Q: The target is an HPt domain-containing protein from Campylobacterota, possibly just one domain of it: MKKIIRETEAIAYEHLKAFGFPEEQITPLVDRAKKDLQANLTKLEILLHEDTISIDEINNVLHALKGLLFNLGNHALAEKLNEIRSHLESDVALKEISQILFDET

The binder is a nanobody, numbered sequentially, and starts as: QVQLVESGGGLVQAGGSLRLSCTASGYTSSILRMAWYRQAPGKERELVAAILPGGSTKYADSVKGRFTISRDNTKNTVSLQMDSLKPEDTAVYYCNAQILRGRGGEVINFWGQGTQVTVSS

Structure prediction before any mutation:
């Protein structure tokens, strides 16, 4: 399981609990959000493995990831992704994104 | 701008194992993807395995479950562990590094000189 999914799951439980959601509602919501995070990460993996890199498509996936992370309470990572998005055409931005998002340690 | 030095090729019996290694030097800070390709006589060069920073991998169907690509992010070294080798795996194996350059997702490929792998029956 990717580190970003594990860390965001922990944050999301506390975030929703503080909002007053009952326990039986939190678990299904977090489970759905984990699936959405994984689907977007899989799409990003496919895009980064293509012979031609589409900066526009990558930016769209990062926008979706940012929105999911923000709504789950992982504001620190959402803001970091948004900062990297401002420099997507730089030599190192995609390397940094790949290191952050695909880490399984 | 990027130099790739390969090692680990050779002659091995069918069913055997071999480990290829490749180290990148030069302008390595912007390397995105590292990969191994191979070319057998009379065939087109084909992707064998690729790896992104952070560890995302892609494999050719013909090597899935037998070959493992790995990357040392601190040394800019990519390795290919090749297990259960078959005569069909006989080829020159090439290390590849891709750097993203410029607007629009343009990439530049750097290649090693190649290392021969020969699998005897």
């Amino acid at each position: 399981m990717k580190k970003i999914i594990r860390e965001t799951e922990a944050i999301a439980y506390e975030h929703l609990k503080a909002f007053g959601f009952p326990e039986e509602q939190i678990t299904p919501l977090v489970d759905r959000a984990k699936k959405d995070l994984q689907a977007n990460l899989t799409k990003l993996e496919i895009l980064l493995h293509e012979d031609t890199i589409s900066i526009d498509e990558i930016n769209n996936v990062l926008h979706a990831l940012k929105g999911l992370l923000f709504n789950l309470g992982n504001h620190a990572l959402a803001e970091k992704l948004n900062e990297i998005r401002s420099h997507l055409e730089s030599d190192v931005a995609l390397k940094e994104i790949s290191q952050i998002l695909f880490d399984e340690t | 701008q990027v130099q790739l030095v390969e090692s680990g090729g050779g002659l091995v019996q069918a069913g055997g194992s071999l480990r290829l290694s490749c180290t990148a030097s030069g302008y390595t800070s912007s390397i995105l993807r590292m990969a191994w390709y191979r070319q057998a006589p009379g065939k087109e060069r084909e992707l064998v395995a690729a790896i992104l920073p952070g560890g995302s991998t892609k494999y050719a169907d013909s090597v899935k479950g037998r070959f493992t690509i790995s990357r040392d992010n601190t040394k800019n070294t990519v390795s290919l562990q090749m297990d259960s080798l078959k005569p069909e795996d006989t080829a020159v194996y090439y290390c590849n590094a891709q750097i993203l350059r410029g607007r629009g997702g343009e990439v530049i490929n750097f290649w090693g000189q190649g290392t021969q792998v020969t699998v005897s029956s």

Where do they meet?

A: On a mostly helical target surface, where L48, H49, I53, L94 and F102 lie among acidic residues such as E45, D51, E89 and D91. All structures and outcomes here come from computation, not from measurement.

Q: Do the binder substitutions S30→N in CDR1 and K58→R in CDR2 enhance binding?

A: No, they reduce predicted binding. S30 rests against target D91, and K58 against target H49. The variant cannot be placed reliably, so contacts don't explain the loss.

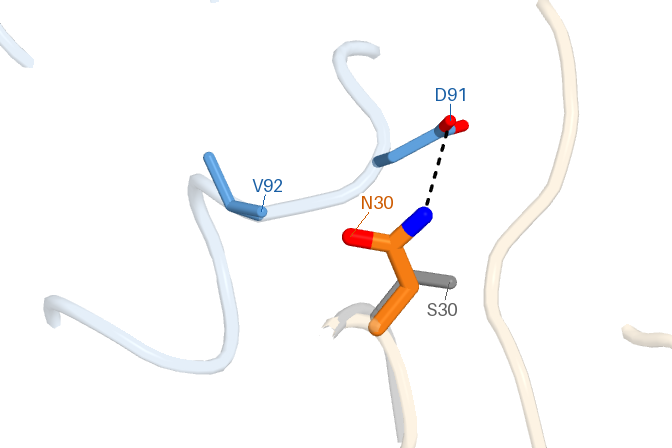
S30→N near target D91 and V92, with the old side chain gray, the new one orange and target residues blue. In every panel, a dashed line is a polar contact in that particular model; only those that persist from model to model count as bonds in the text.

Q: What is the predicted effect of L52→S with R103→N?

A: Negative. L52 in CDR2 lies against target L48 and H49, and R103 in CDR3 against target E89. The new pose is uncertain, but the pair may sacrifice both nonpolar packing and a helpful charge.

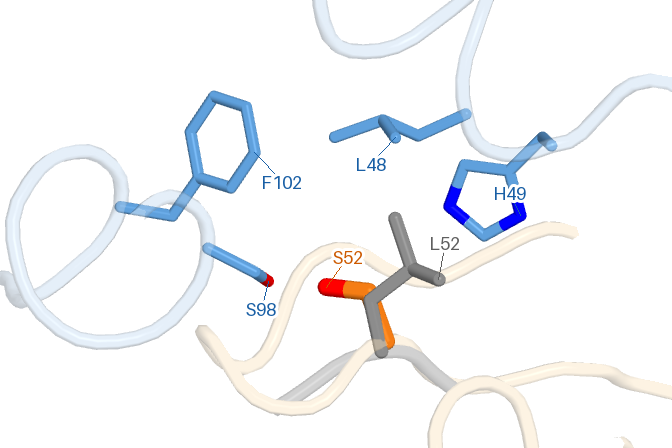
L52→S, overlaid on the earlier pose, near target L48, H49 and F102.

Q: Is Y27→W with L32→I, both in CDR1, bad news for binding?

A: Yes, it is predicted to be. Y27 hydrogen-bonds to target D91, and L32 touches target L94. Tryptophan lacks the hydroxyl and isoleucine branches closer to the backbone, but without a dependable pose neither can be blamed.

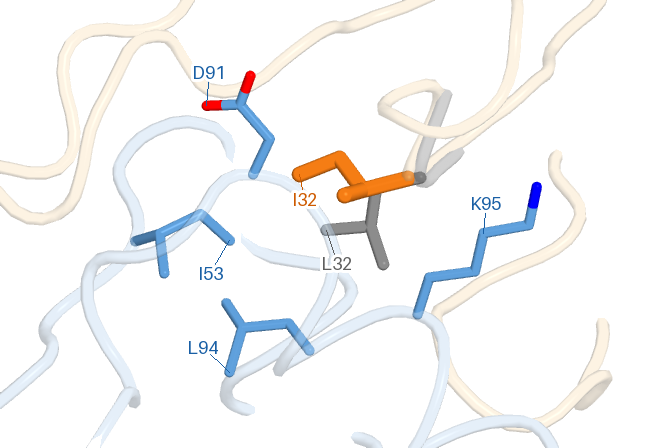
L32→I, overlaid on the earlier pose, near target I53, L94 and K95.

Q: With Y27→N, L52→H and P53→S, does the nanobody bind less or more avidly than the running best?

A: Less avidly, by prediction, and its placement is unclear. Besides altering the D91 and L48 contacts, this removes the CDR2 proline lying against target K95, S98 and Q99. Two nonpolar side chains turn polar, which may weaken packing.

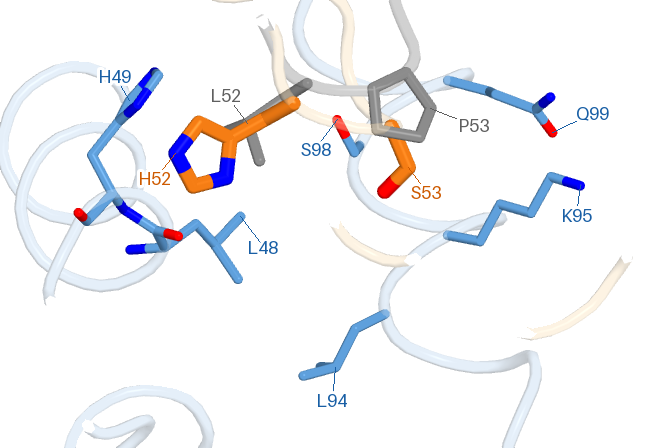
L52→H and P53→S, overlaid on the earlier pose, near target L48, H49, K95 and S98.

Q: Suppose I introduce L32→S and G105→I. What happens to binding?

A: Predicted binding decreases. Serine offers target L94 less surface than leucine, while isoleucine adds bulk where CDR3 only grazes target I53 and I55. Either could matter, as no trustworthy pose emerges.

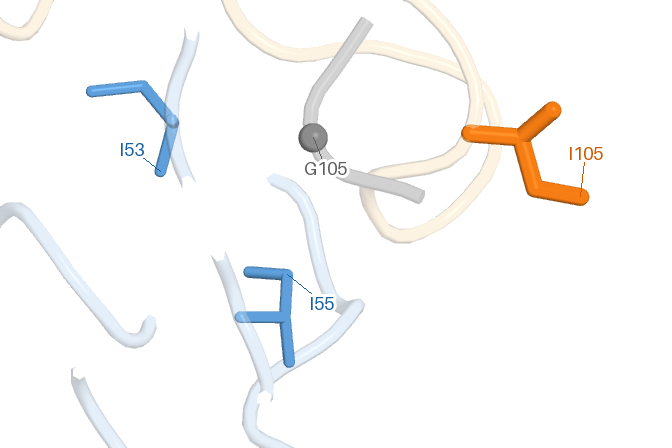
G105→I, overlaid on the earlier pose, near target I53 and I55.

Q: Do L52→K and S56→N in CDR2 enhance binding?

A: No, they reduce predicted binding, and the pose is unresolved. S56 hydrogen-bonds to target E45 and H49 and touches F102. Asparagine may fit differently there, and lysine would bring a charge beside the target's hydrophobic L48. The starting design remains the running best.

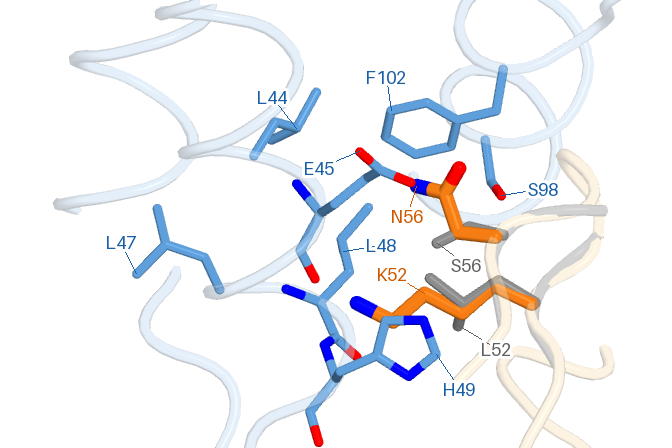
L52→K and S56→N, overlaid on the earlier pose, near target E45, L48, H49 and F102.

Q: What is the predicted effect of L32→F, K58→R and Q98→R?

A: Positive, and all three carry forward. Where leucine touched target L94, F32 reaches L48, L94 and K95. R58 still lies against target H49 and adds a hydrogen bond to its backbone. In CDR3, Q98 had no stable contact, whereas R98 forms a salt bridge with target D51 and a hydrogen bond to the E50 backbone. Binder Y27 loses its bond to D91. Broader packing and complementary charge plausibly outweigh that, though no single substitution can take the credit.

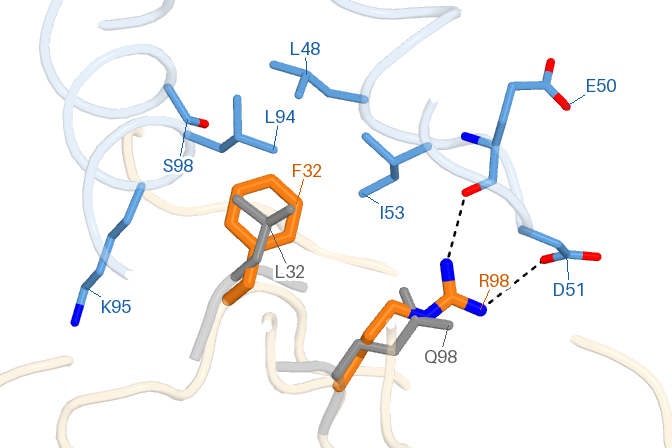
L32→F and Q98→R near target L48, E50, D51, L94 and K95.

Q: Is S30→N with R101→T bad news?

A: No, the prediction is good news, and both join the running best. S30 had been only brushing target D91, while N30 packs against it and hydrogen-bonds to it. CDR3 position 101 skims D91 before and after. Binder F32 gains target I53 and L100 gains D91, while R103 loses its packing and salt bridge with E89. S30→N and K58→R fared worse together in the first trial, so their value seems to depend on the surrounding sequence.

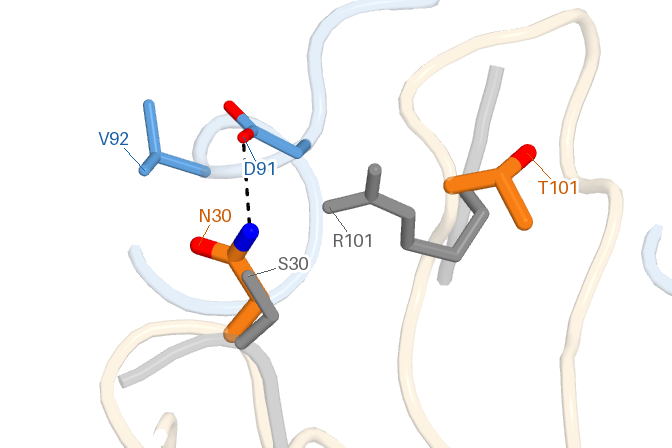
S30→N and R101→T near target D91 and V92.

Q: Does the variant with A50→H and G102→Y bind less or more avidly?

A: Much less avidly, in the prediction. Binder A50 in CDR2 grazes target H49, and G102 in CDR3 grazes E89, S90 and D91. Rings may crowd these spots, but the pose is too doubtful to tell.

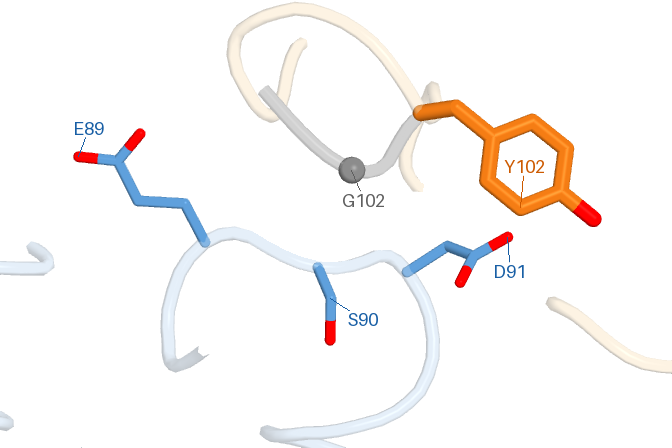
G102→Y, overlaid on the earlier pose, near target E89, S90 and D91.

Q: What happens if I introduce G54→T, S56→F and G104→Y?

A: Predicted binding decreases sharply, with no reliable placement. Phenylalanine cannot make serine's side-chain hydrogen bonds to target E45 and H49. G54 sits lightly against target Q99 and F102, and G104 against I53 and E89, so enlarging them may cause crowding or strain the loops.

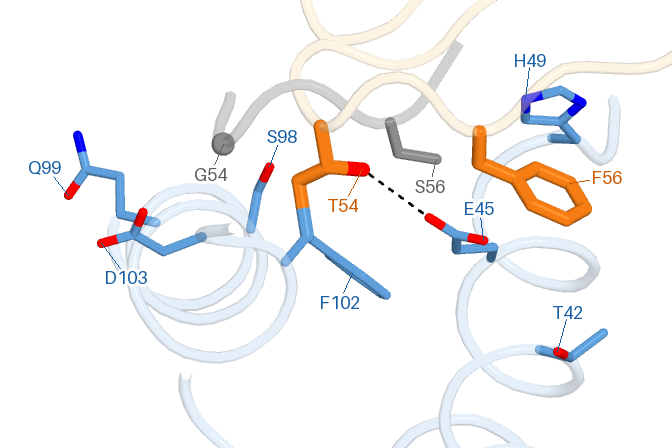
G54→T and S56→F near target E45, H49, Q99 and F102.

Q: Do P53→Q and R98→W enhance binding?

A: No, they greatly reduce predicted binding. P53 fits against the target helix and bonds to S98 through its backbone, while R98 pairs with D51. The variant's pose is uncertain, but losing proline's rigidity and arginine's charge could each be costly.

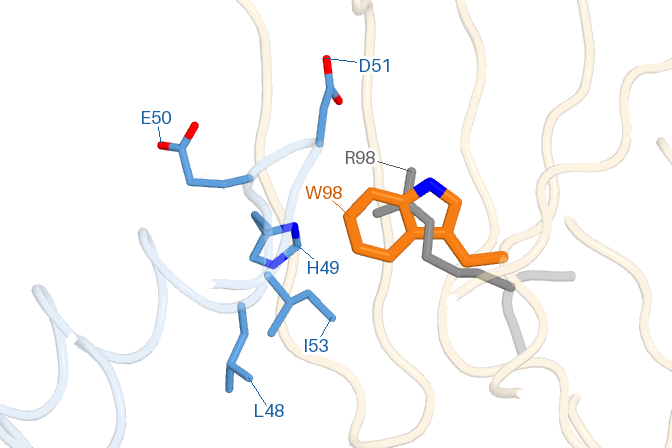
R98→W near target H49, E50 and D51.

Q: What is the predicted effect of S56→G with G102→K?

A: Positive, and both are kept. Serine's contacts with target E45, H49 and F102 give way to one hydrogen bond from the G56 backbone to H49. Binder R33 and R98 now bond to the H49 backbone, and L52 reaches target F102. Removing the side chain may let the nanobody settle closer. K102 only brushes target E89, though its charge could suit that acidic neighbourhood.

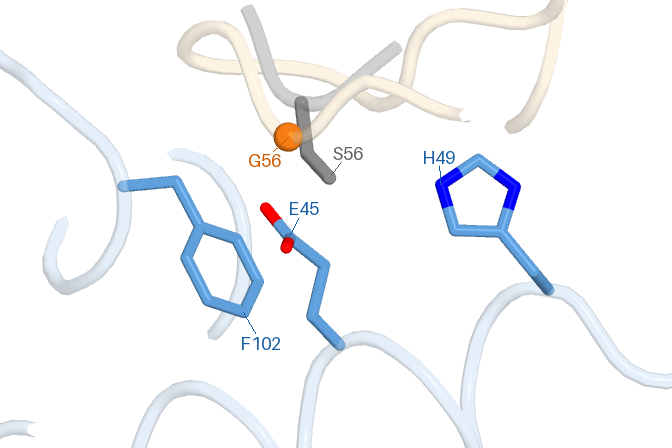
S56→G near target E45, H49 and F102.

Q: Is combining G56→S, R103→S and E106→V bad news?

A: Yes, predicted binding falls. S56 recovers its old contacts, but the three just gained by binder R33, L52 and R98 disappear. Position 103 still skims target E89, and 106 has no lasting contact either way. This points toward serine 56, without isolating it.

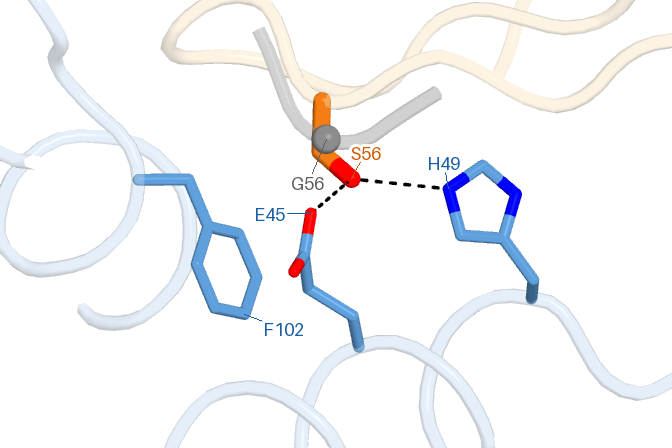
G56→S near target E45, H49 and F102.

Q: With R103→S and V107→T, is binding less or more avid?

A: About equally avid, as modelled, so neither is kept. Position 103 gives up its faint touch on target E89. In CDR3, V107 grazed target D51 and I53, whereas T107 hydrogen-bonds to the D51 backbone, and binder R98 gains packing on D51. An extra bond need not bring a net gain.

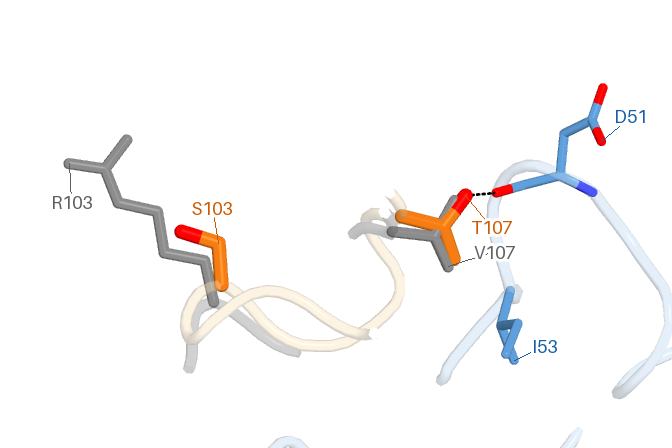
R103→S and V107→T, shown with target D51 and I53.

Q: Suppose I introduce G56→S, R58→Y and K102→G. What happens?

A: Predicted binding decreases steeply. S56 again bonds to target E45 and H49, Y58 lies against H49 as arginine did, and G102 brushes E89, S90 and D91. These contacts don't explain so large a drop. The trial does undo the previous improvement, and it removes two positive charges near an acidic surface, which may contribute.

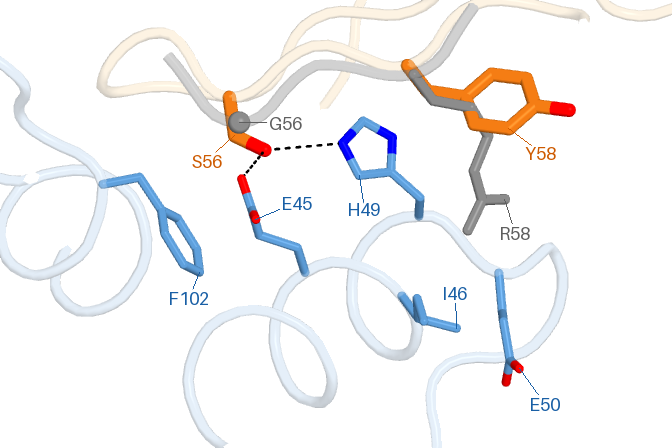
G56→S and R58→Y near target E45, H49, E50 and F102.

Q: Do V107→T and I108→E enhance binding?

A: No, predicted binding is essentially unaltered, and the running best stands. T107 again bonds to the target's D51 backbone and R98 packs against D51, but binder G104 loses its backbone hydrogen bond with E89, so the changes may cancel. Position 108 stays out of steady contact.

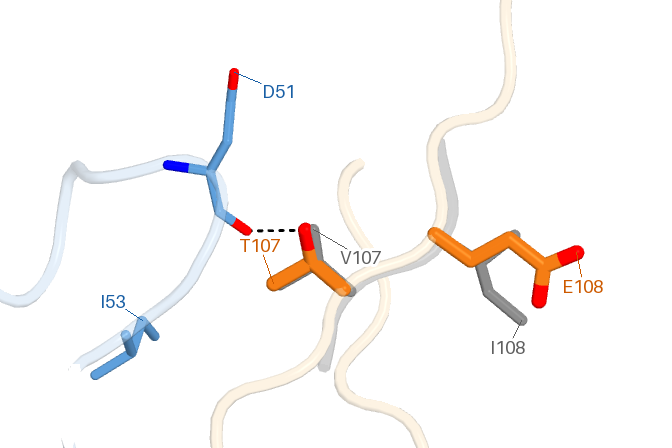
V107→T and I108→E, shown with target D51 and I53.

Q: What is the predicted effect of S29→N with R103→S?

A: Strongly negative. In CDR1, the S29 backbone hydrogen-bonds to target K95, whereas N29 merely grazes V92 and K95. S103 loses touch with E89. Binder N30 gains packing on D91, but F32 loses L48 and K95, and P53 loses its bond to S98. Since R103→S was tolerated alongside V107→T, N29 is the likelier cause, perhaps by shifting CDR1.

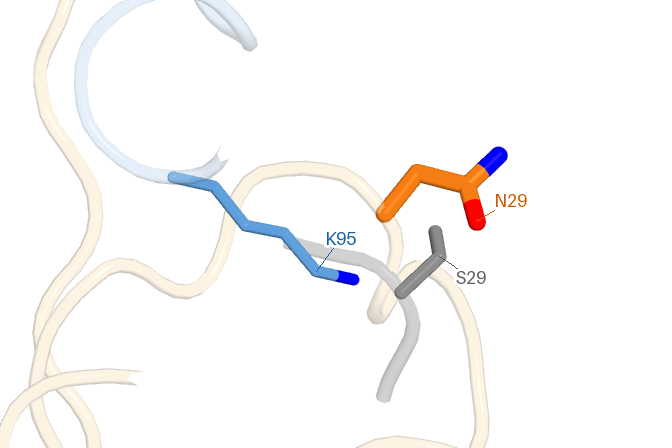
S29→N near target K95.

Q: Which design is best overall?

A: The one carrying S30→N, L32→F, S56→G, K58→R, Q98→R, R101→T and G102→K. Its predicted binding is far better than the start's, and its modelled interface is moderately confident. Its sequence is: QVQLVESGGGLVQAGGSLRLSCTASGYTSNIFRMAWYRQAPGKERELVAAILPGGGTRYADSVKGRFTISRDNTKNTVSLQMDSLKPEDTAVYYCNARILTKRGGEVINFWGQGTQVTVSS

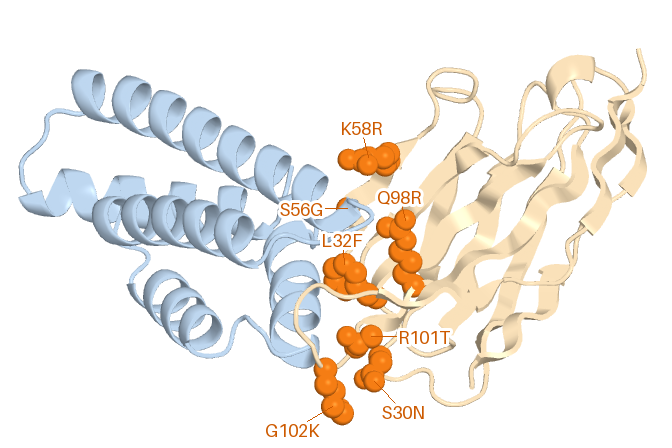
The final complex, with the target pale blue, the binder pale orange and side chains that differ from the start as orange spheres.

Q: What does this target want from a binder?

A: The predictions favor nonpolar packing edged by positive charge and backbone hydrogen bonds. An aromatic at binder position 32 spans target L48, I53, L94, K95 and S98. L52 covers L48, H49 and F102, P53 fits the helix around S98, and L100 meets D91 and L94. Arginine at 98 pairs with D51, and R33, G56, R58 and R98 converge on H49. Small residues at 29 and 104 accompany backbone bonds to K95 and E89.

The predictions disfavor variants with polar replacements at 52 or 53, a larger residue at 29, a side chain at 56 in place of glycine, lost charge at 98, or added bulk at 50, 54, 104 or 105. Every trial combines substitutions, so each single-position preference remains an inference.